The target was an RNA polymerase sigma-70 domain-containing protein from the Patescibacteria group.

Target sequence: MVTDEKKLVEKYKTEKYRLSHLQPRYLEVFEYRTGIVDGDSHTQKETGKKFGISSTRAAQLEARVKYELEQL

Starting nanobody, numbered sequentially: QVQLVESGGGLVQPGGSLRLSCAASGFKNSLPTSGWFRQDPGKEREFVAALLLGGRVPAYADSVKGRFTISRDNAKNTLYLQMNNPKPEDTAVYYCARGDSDDALLEENDFMYWGQGTQVTVSS

Here is the predicted structure of the unmutated complex.
């Protein structure tokens, strides 16, 4: 069964070039969170530590990328 | 005068459901960002969920994703948190908050308006 997250990641890989209007940090956070970077997904807390931001901000960056993908 | 008033808290059993409401009054217009935070006594306030970009972008903490749903009713100027399948670790005082920024990247300190909180207790 294909999950909604797997569908979203597949769409991201094909449509990333259309997201250049977002600051690069948005894409970096999304990629780290979803396992695109290293094959493993990461929690919002881990992501926050990686990028020097709060877990709250990590959640918001991810949510924005998801939203933008859904508009394509 | 600006006011946020939470309601709907109480005792709930694991696997049940509860809906929190946050009525807003005294605001000139809808603010672009609204959210829910929670706090155990003696701990830092924890992010639960937010609606960003004028209510178009929901964001959730990992701990509640898939179980809680944030929404709002603009006609009633009311923010909701639907809590499905609550767990004992969801026990906390829940606060609603509103910011005045258009930016989707808000920290707890960027939320200028807070309610007094409503207690949610999930029995073990």
């Amino acid at each position: 069964m294909v999950t909604d997250e797997k569908k979203l990641v597949e769409k991201y890989k094909t449509e990333k070039y259309r997201l250049s209007h977002l600051q690069p940090r948005y894409l970096e956070v999304f990629e780290y969170r979803t396992g695109i970077v290293d094959g493993d997904s990461h929690t919002q807390k881990e992501t926050g530590k990686k990028f020097g931001i709060s877990s709250t901000r990590a959640a918001q960056l991810e949510a924005r990328v998801k939203y933008e993908l859904e508009q394509l | 005068q600006v006011q946020l008033v939470e309601s709907g808290g109480g005792l709930v059993q694991p696997g049940g459901s509860l809906r929190l409401s946050c009525a807003a009054s005294g605001f000139k217009n809808s603010l672009p960002t609204s959210g829910w935070f929670r706090q155990d006594p003696g701990k830092e306030r924890e992010f639960v969920a937010a609606l960003l970009l004028g209510g178009r972008v929901p964001a959730y903490a990992d701990s509640v994703k898939g179980r809680f749903t944030i929404s709002r009713d603009n006609a009633k100027n009311t923010l909701y948190l639907q809590m499905n399948n609550p767990k004992p670790e969801d026990t906390a005082v829940y606060y609603c908050a509103r910011g005045d920024s258009d930016d989707a990247l808000l920290e707890e300190n960027d939320f200028m308006y807070w309610g007094q909180g409503t207690q949610v207790t999930v029995s073990s």

All structures and binding effects described here were computed rather than measured.

## Design 1: D103E

The first design made one substitution in the binder's CDR3, D103E, and predicted binding was essentially unchanged. The starting nanobody had no reliable placement on the target, and the glutamate, one methylene longer with the same charge, found no lasting partner. The starting sequence remained the reference, the best design so far.

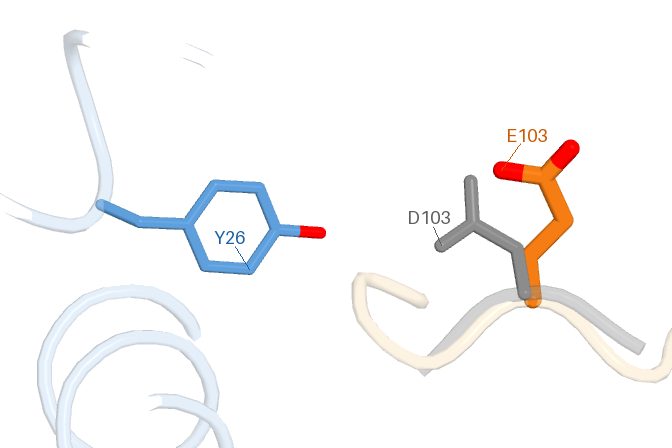
D103E with target Y26, showing the old side chain in gray, the new one in orange and target residues in blue. Here and below, any dashes link polar atoms that lie close in one sampled model; the text counts only contacts that most of the models share.

## Design 2: L53Q, A104S and E107N

Combining L53Q in CDR2 with A104S and E107N in CDR3 was predicted to be damaging. All three introduced neutral polar side chains, but the binding mode stayed uncertain, so no contacts could explain the decline. The substitutions were dropped.

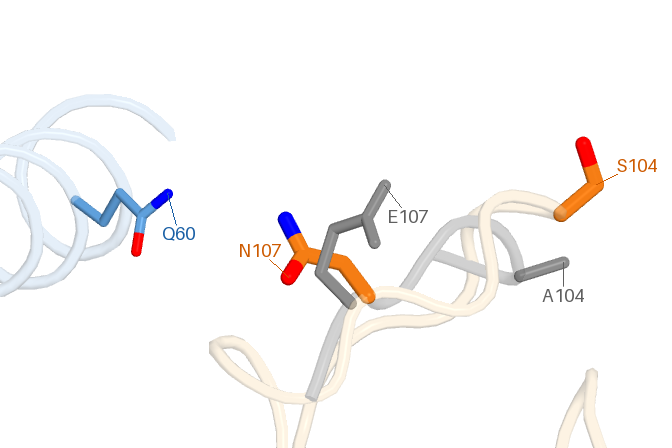
E107N and A104S with target Q60, the old binder overlaid on the new pose.

## Design 3: R56M, L106F and E107Q

With R56M in CDR2 and L106F and E107Q in CDR3, the nanobody was predicted to bind worse. It had traded two charges for neutral groups and gained an aromatic ring, yet still had no dependable position on the target. The starting sequence stayed in place.

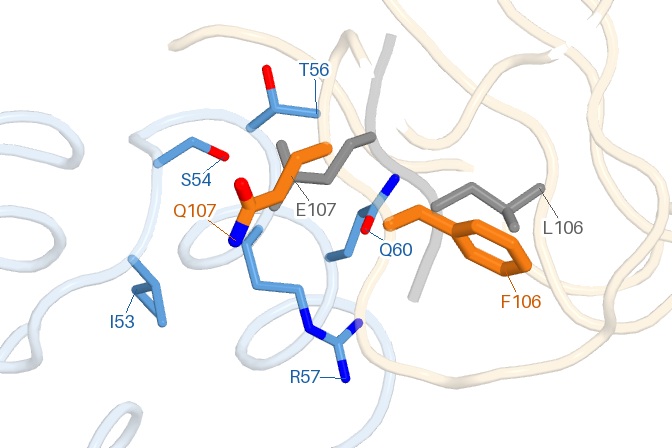
E107Q and L106F with target I53, S54, T56, R57 and Q60.

## Design 4: D103E, A104P and L106A

Three CDR3 substitutions, D103E, A104P and L106A, were together expected to enhance affinity. A defined complex now emerged, in which the backbone of binder A106 hydrogen-bonded to target Q60. Binder P104 only grazed target Y26, and E103 had no persistent contact.

Proline restricts a loop's shape, and a small alanine may let the backbone approach the target helix. D103E alone had made no difference, but the gain could not be assigned to any one substitution. All three were carried into the new reference.

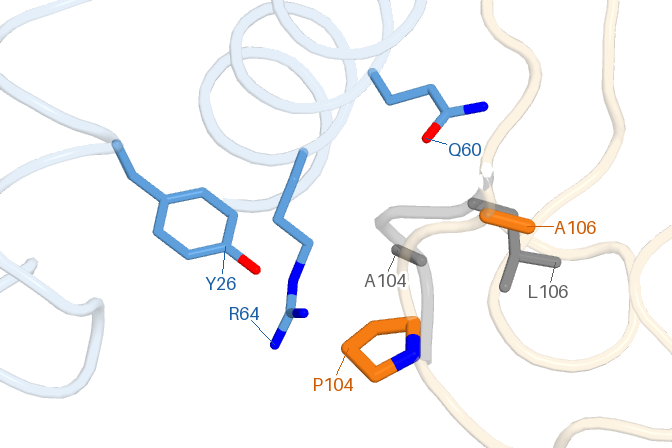
L106A and A104P with target Y26, Q60 and R64.

## Design 5: A50W, R56K and L105R

Predicted binding was weaker with A50W and R56K in CDR2 and L105R in CDR3. The tryptophan packed against target Q60, which alanine had only brushed, and the lysine kept the old arginine's contact with target Y67. Binder L105, however, had rested against target R57, whereas R105 only skimmed R57 and Q60. A positive charge beside a target arginine was a plausible cause, though it was not isolated here. Design 4 remained the reference.

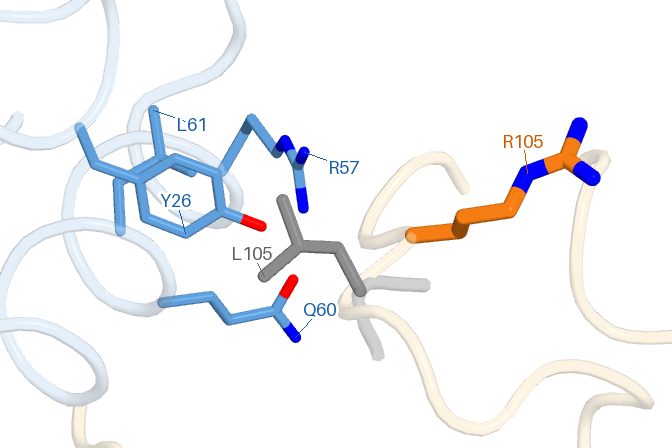
L105R with target Y26, R57, Q60 and L61.

## Design 6: P58A

The CDR2 substitution P58A was predicted to be advantageous. Proline and alanine both made only glancing contact with target A63, so the contacts did not explain the gain. Releasing proline's backbone constraint may have helped neighboring binder residues settle against the helix. This design became the reference.

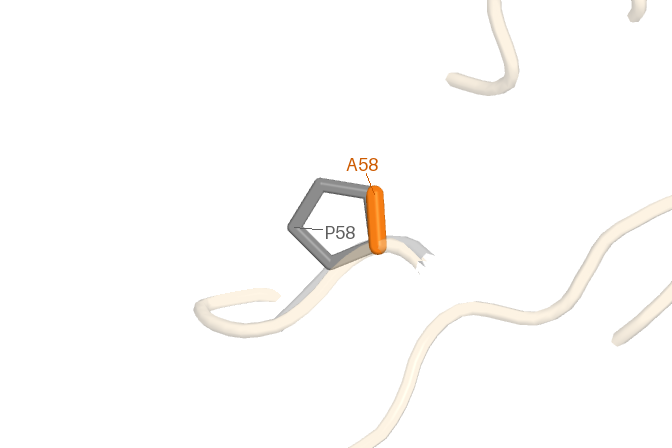
P58A, with no target residue near enough to be drawn.

## Design 7: A50G, L52Y and E107D

A50G and L52Y in CDR2, together with E107D in CDR3, were expected to reduce affinity. Glycine gave up a faint contact with target Q60, while tyrosine packed there as leucine had. Binder E107 had hydrogen-bonded to target S54 and lain against target R57, forming a salt bridge with it. The shorter aspartate merely brushed S54 and T56, suggesting that the right charge also needed enough reach.

Binder L105 also lost its packing against target R57, Q60 and L61. It gained a backbone hydrogen bond to Q60, and binder A59 met target A59, but these apparently did not compensate. The three effects could not be separated, and none of the substitutions was kept.

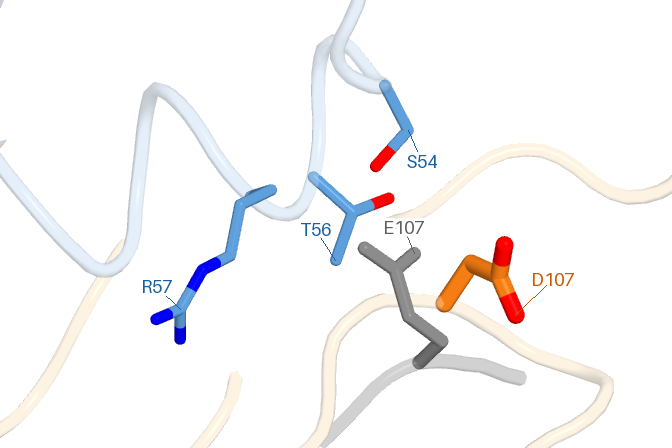
E107D with target S54, T56 and R57.

## Design 8: L53A

The nanobody was predicted to bind worse with L53A in CDR2. The leucine had lain against target R64 and Y67, and alanine held no lasting contact. An arginine's aliphatic stem and a tyrosine's ring both offer surface to a nonpolar side chain, and a methyl group was probably too short to use it. Leucine was retained.

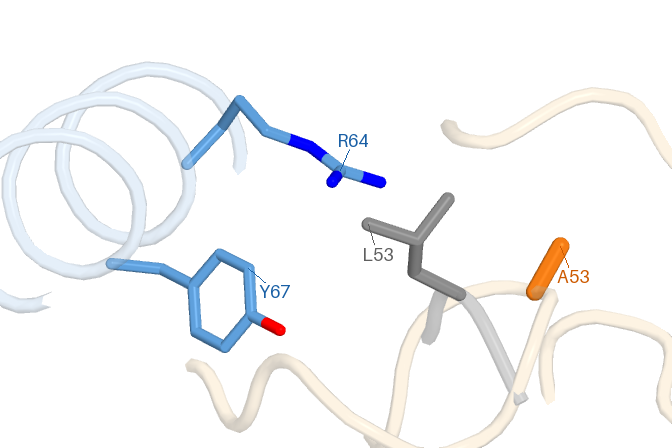
L53A with target R64 and Y67.

## Design 9: L52S

One position earlier in CDR2, L52S made predicted binding much weaker. Binder L52 had packed on target Q60, but the small, polar serine lost that contact. CDR3 was affected too: L105 left target R57 and L61, and A106 lost its backbone hydrogen bond to Q60.

As in design 7, binder A59 met target A59 and the L105 backbone bonded to Q60. The spread of changes suggested that L52 helped position both loops on the helix. Design 6 remained the reference.

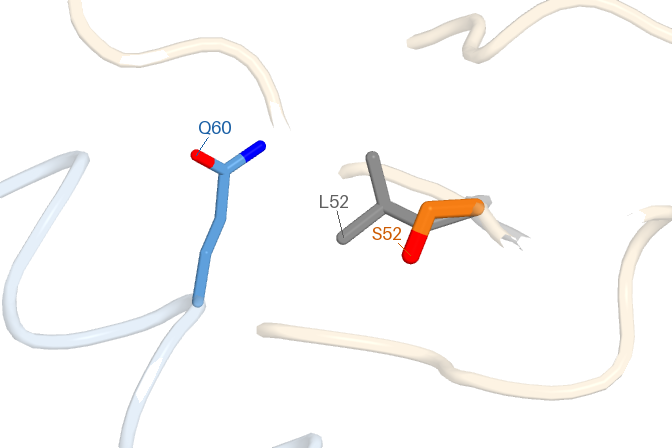
L52S with target Q60.

## Design 10: L53I

L53I in CDR2 was predicted to be damaging. Where leucine had covered target R64 and Y67, isoleucine only grazed R64. The two are equal in size and similarly hydrophobic, but isoleucine branches nearer the backbone, so shape probably mattered here as well. The substitution was discarded.

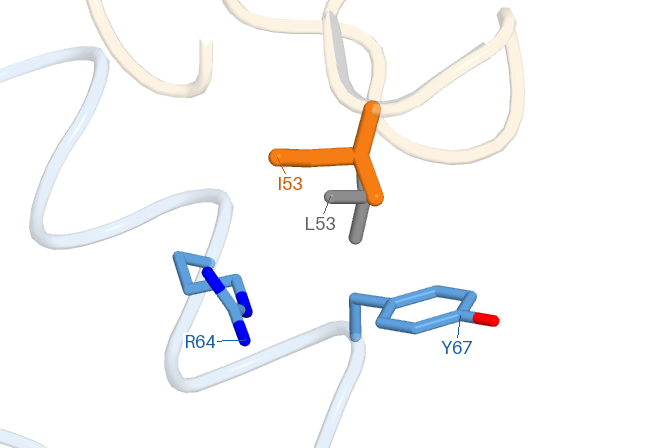
L53I with target R64 and Y67.

## Design 11: L105Y

In CDR3, L105Y was expected to lower affinity. Leucine had packed against target R57, Q60 and L61, and tyrosine kept only Q60. Binder E107 also lost its packing and salt bridge with R57. The long, flat ring seemed to fit this patch poorly and to disturb the nearby charge pair. The reference was unchanged.

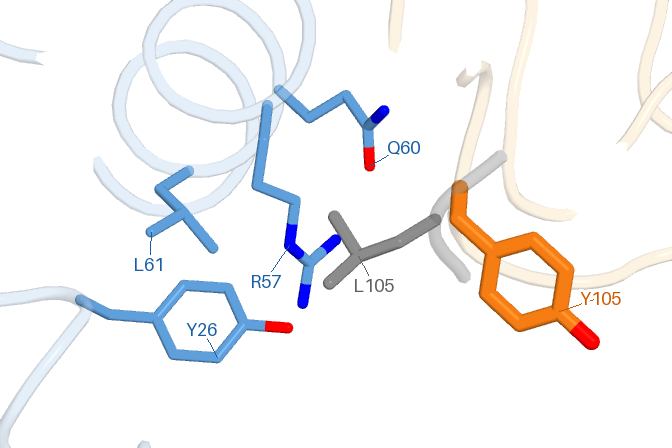
L105Y with target Y26, R57, Q60 and L61.

## Design 12: V57L

With V57L in CDR2, the design was predicted to bind far worse. Valine and leucine both packed against target A63, R64 and Y67, so the contacts alone did not account for the large drop. Perhaps the compact valine already filled the available space, or its branching favored the local backbone shape. Valine stayed.

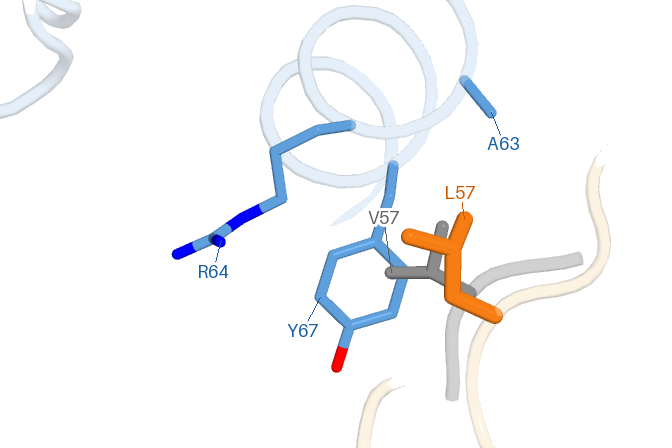
V57L with target A63, R64 and Y67.

## Design 13: L52I, V57P and A59Y

Three CDR2 substitutions, L52I, V57P and A59Y, were predicted to be severely damaging. In the reference, binder L52 and A59 packed on target Q60, and V57 on target A63, R64 and Y67. Afterward, the nanobody could no longer be placed with confidence. Altered branching, a constrained backbone or the bulky ring could each have spoiled the fit, and all three were rejected.

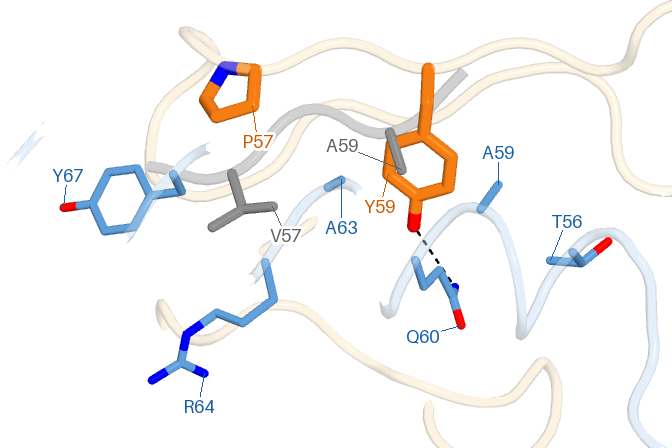
A59Y and V57P with target T56, A59, Q60, A63, R64 and Y67.

## Design 14: R56Y

Predicted binding was weaker after R56Y in CDR2. Tyrosine packed against target Y67 just as arginine had, leaving no obvious lost contact to blame. Arginine's flexibility and its flat, charged tip may have suited the target's ring better than another aromatic did. Design 6 was still the reference.

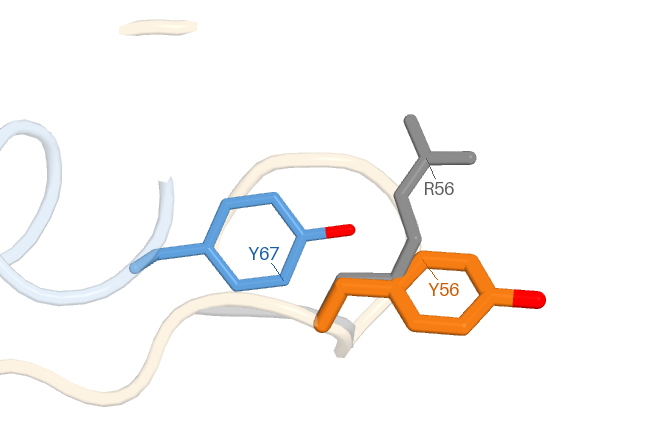
R56Y with target Y67.

## Design 15: L105K

The CDR3 substitution L105K was expected to reduce affinity sharply. Lysine retained none of leucine's packing with target R57, Q60 and L61, and binder E107 again lost its packing and salt bridge with R57. A new backbone hydrogen bond from binder P104 to R57 did not make up for this. Considered alongside the arginine and tyrosine variants, the result suggested that this position needed a compact, nonpolar side chain. Leucine was kept.

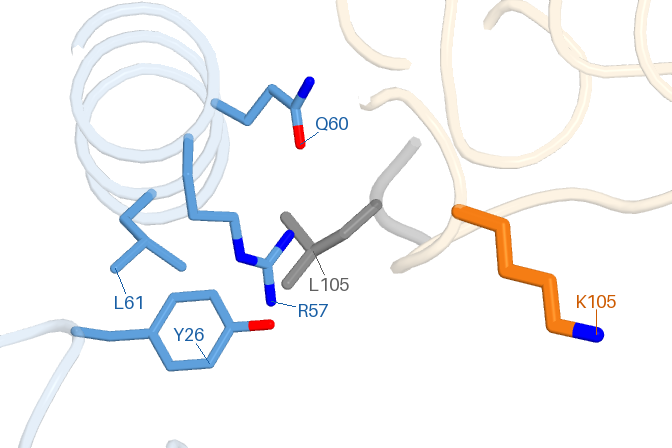
L105K with target Y26, R57, Q60 and L61.

## Design 16: L53R

L53R in CDR2 was predicted to bind much worse. Arginine still packed against target R64, but it brought two positive charges close together and gave up leucine's contact with target Y67. Binder E107 also stopped packing on target R57. Like alanine and isoleucine, arginine failed to reach Y67, and repulsion probably added to the cost. It was not carried forward.

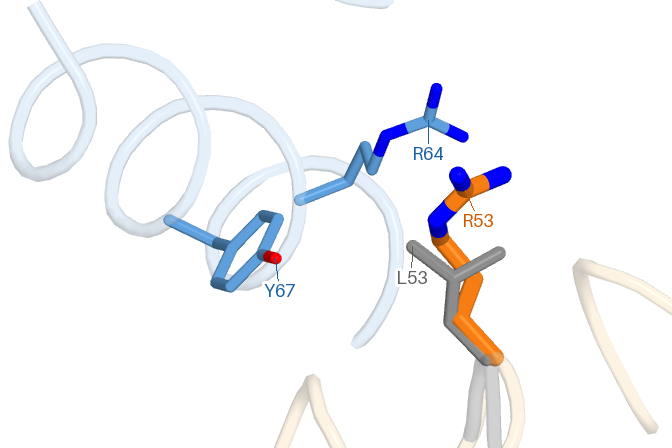
L53R with target R64 and Y67.

## Design 17: F111L

F111L in CDR3 was expected to enhance affinity. Neither phenylalanine nor leucine had a persistent contact with the target, so the interface offered no direct explanation. The smaller side chain may have changed how CDR3 folded against the rest of the nanobody. This design became the reference.

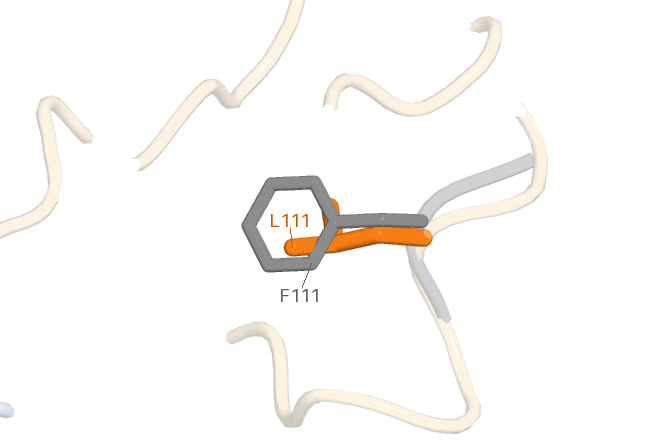
F111L, with no target residue close enough to be shown.

## What the predictions favored

Design 17 was the best overall, carrying P58A, D103E, A104P, L106A and F111L. It was predicted to bind far better than the starting nanobody, although confidence in its interface was only moderate.

Final sequence: QVQLVESGGGLVQPGGSLRLSCAASGFKNSLPTSGWFRQDPGKEREFVAALLLGGRVAAYADSVKGRFTISRDNAKNTLYLQMNNPKPEDTAVYYCARGDSDEPLAEENDLMYWGQGTQVTVSS

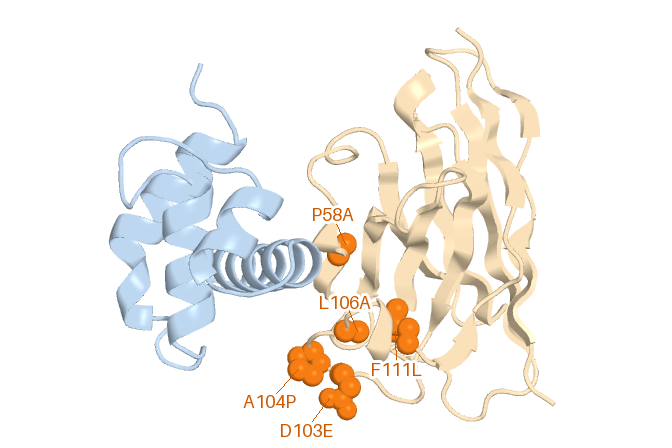
The final complex, with the target in pale blue, the binder in pale orange and side chains that differ from the start as orange spheres.

The predictions favored close packing along the target helix from T56 to Y67. In CDR2, that meant binder L52 and A59 against target Q60, L53 across target R64 and Y67, a compact V57 against target A63, R64 and Y67, and R56 on the Y67 ring. In CDR3, it meant a nonpolar L105 against target R57 and L61, the A106 backbone bonded to target Q60, and a long, acidic E107 reaching target S54 and R57.

The framework contributed too, although no substitution tested it. Binder F47 packed on target T56, Y60 and D62 hydrogen-bonded to target Q44, and D62 formed a salt bridge with target R33. Binder K65 paired with target E62, while lying near the like charge of R33.

The predictions disfavored positive side chains at binder positions 53 and 105, beside target R64 and R57, as well as small replacements for L52 or L53 and aromatic rings at 56 or 105. Even the conservative L53I and V57L were predicted to weaken binding. The favored changes left these packing side chains intact and altered nearby loop positions whose side chains had little direct contact with the target.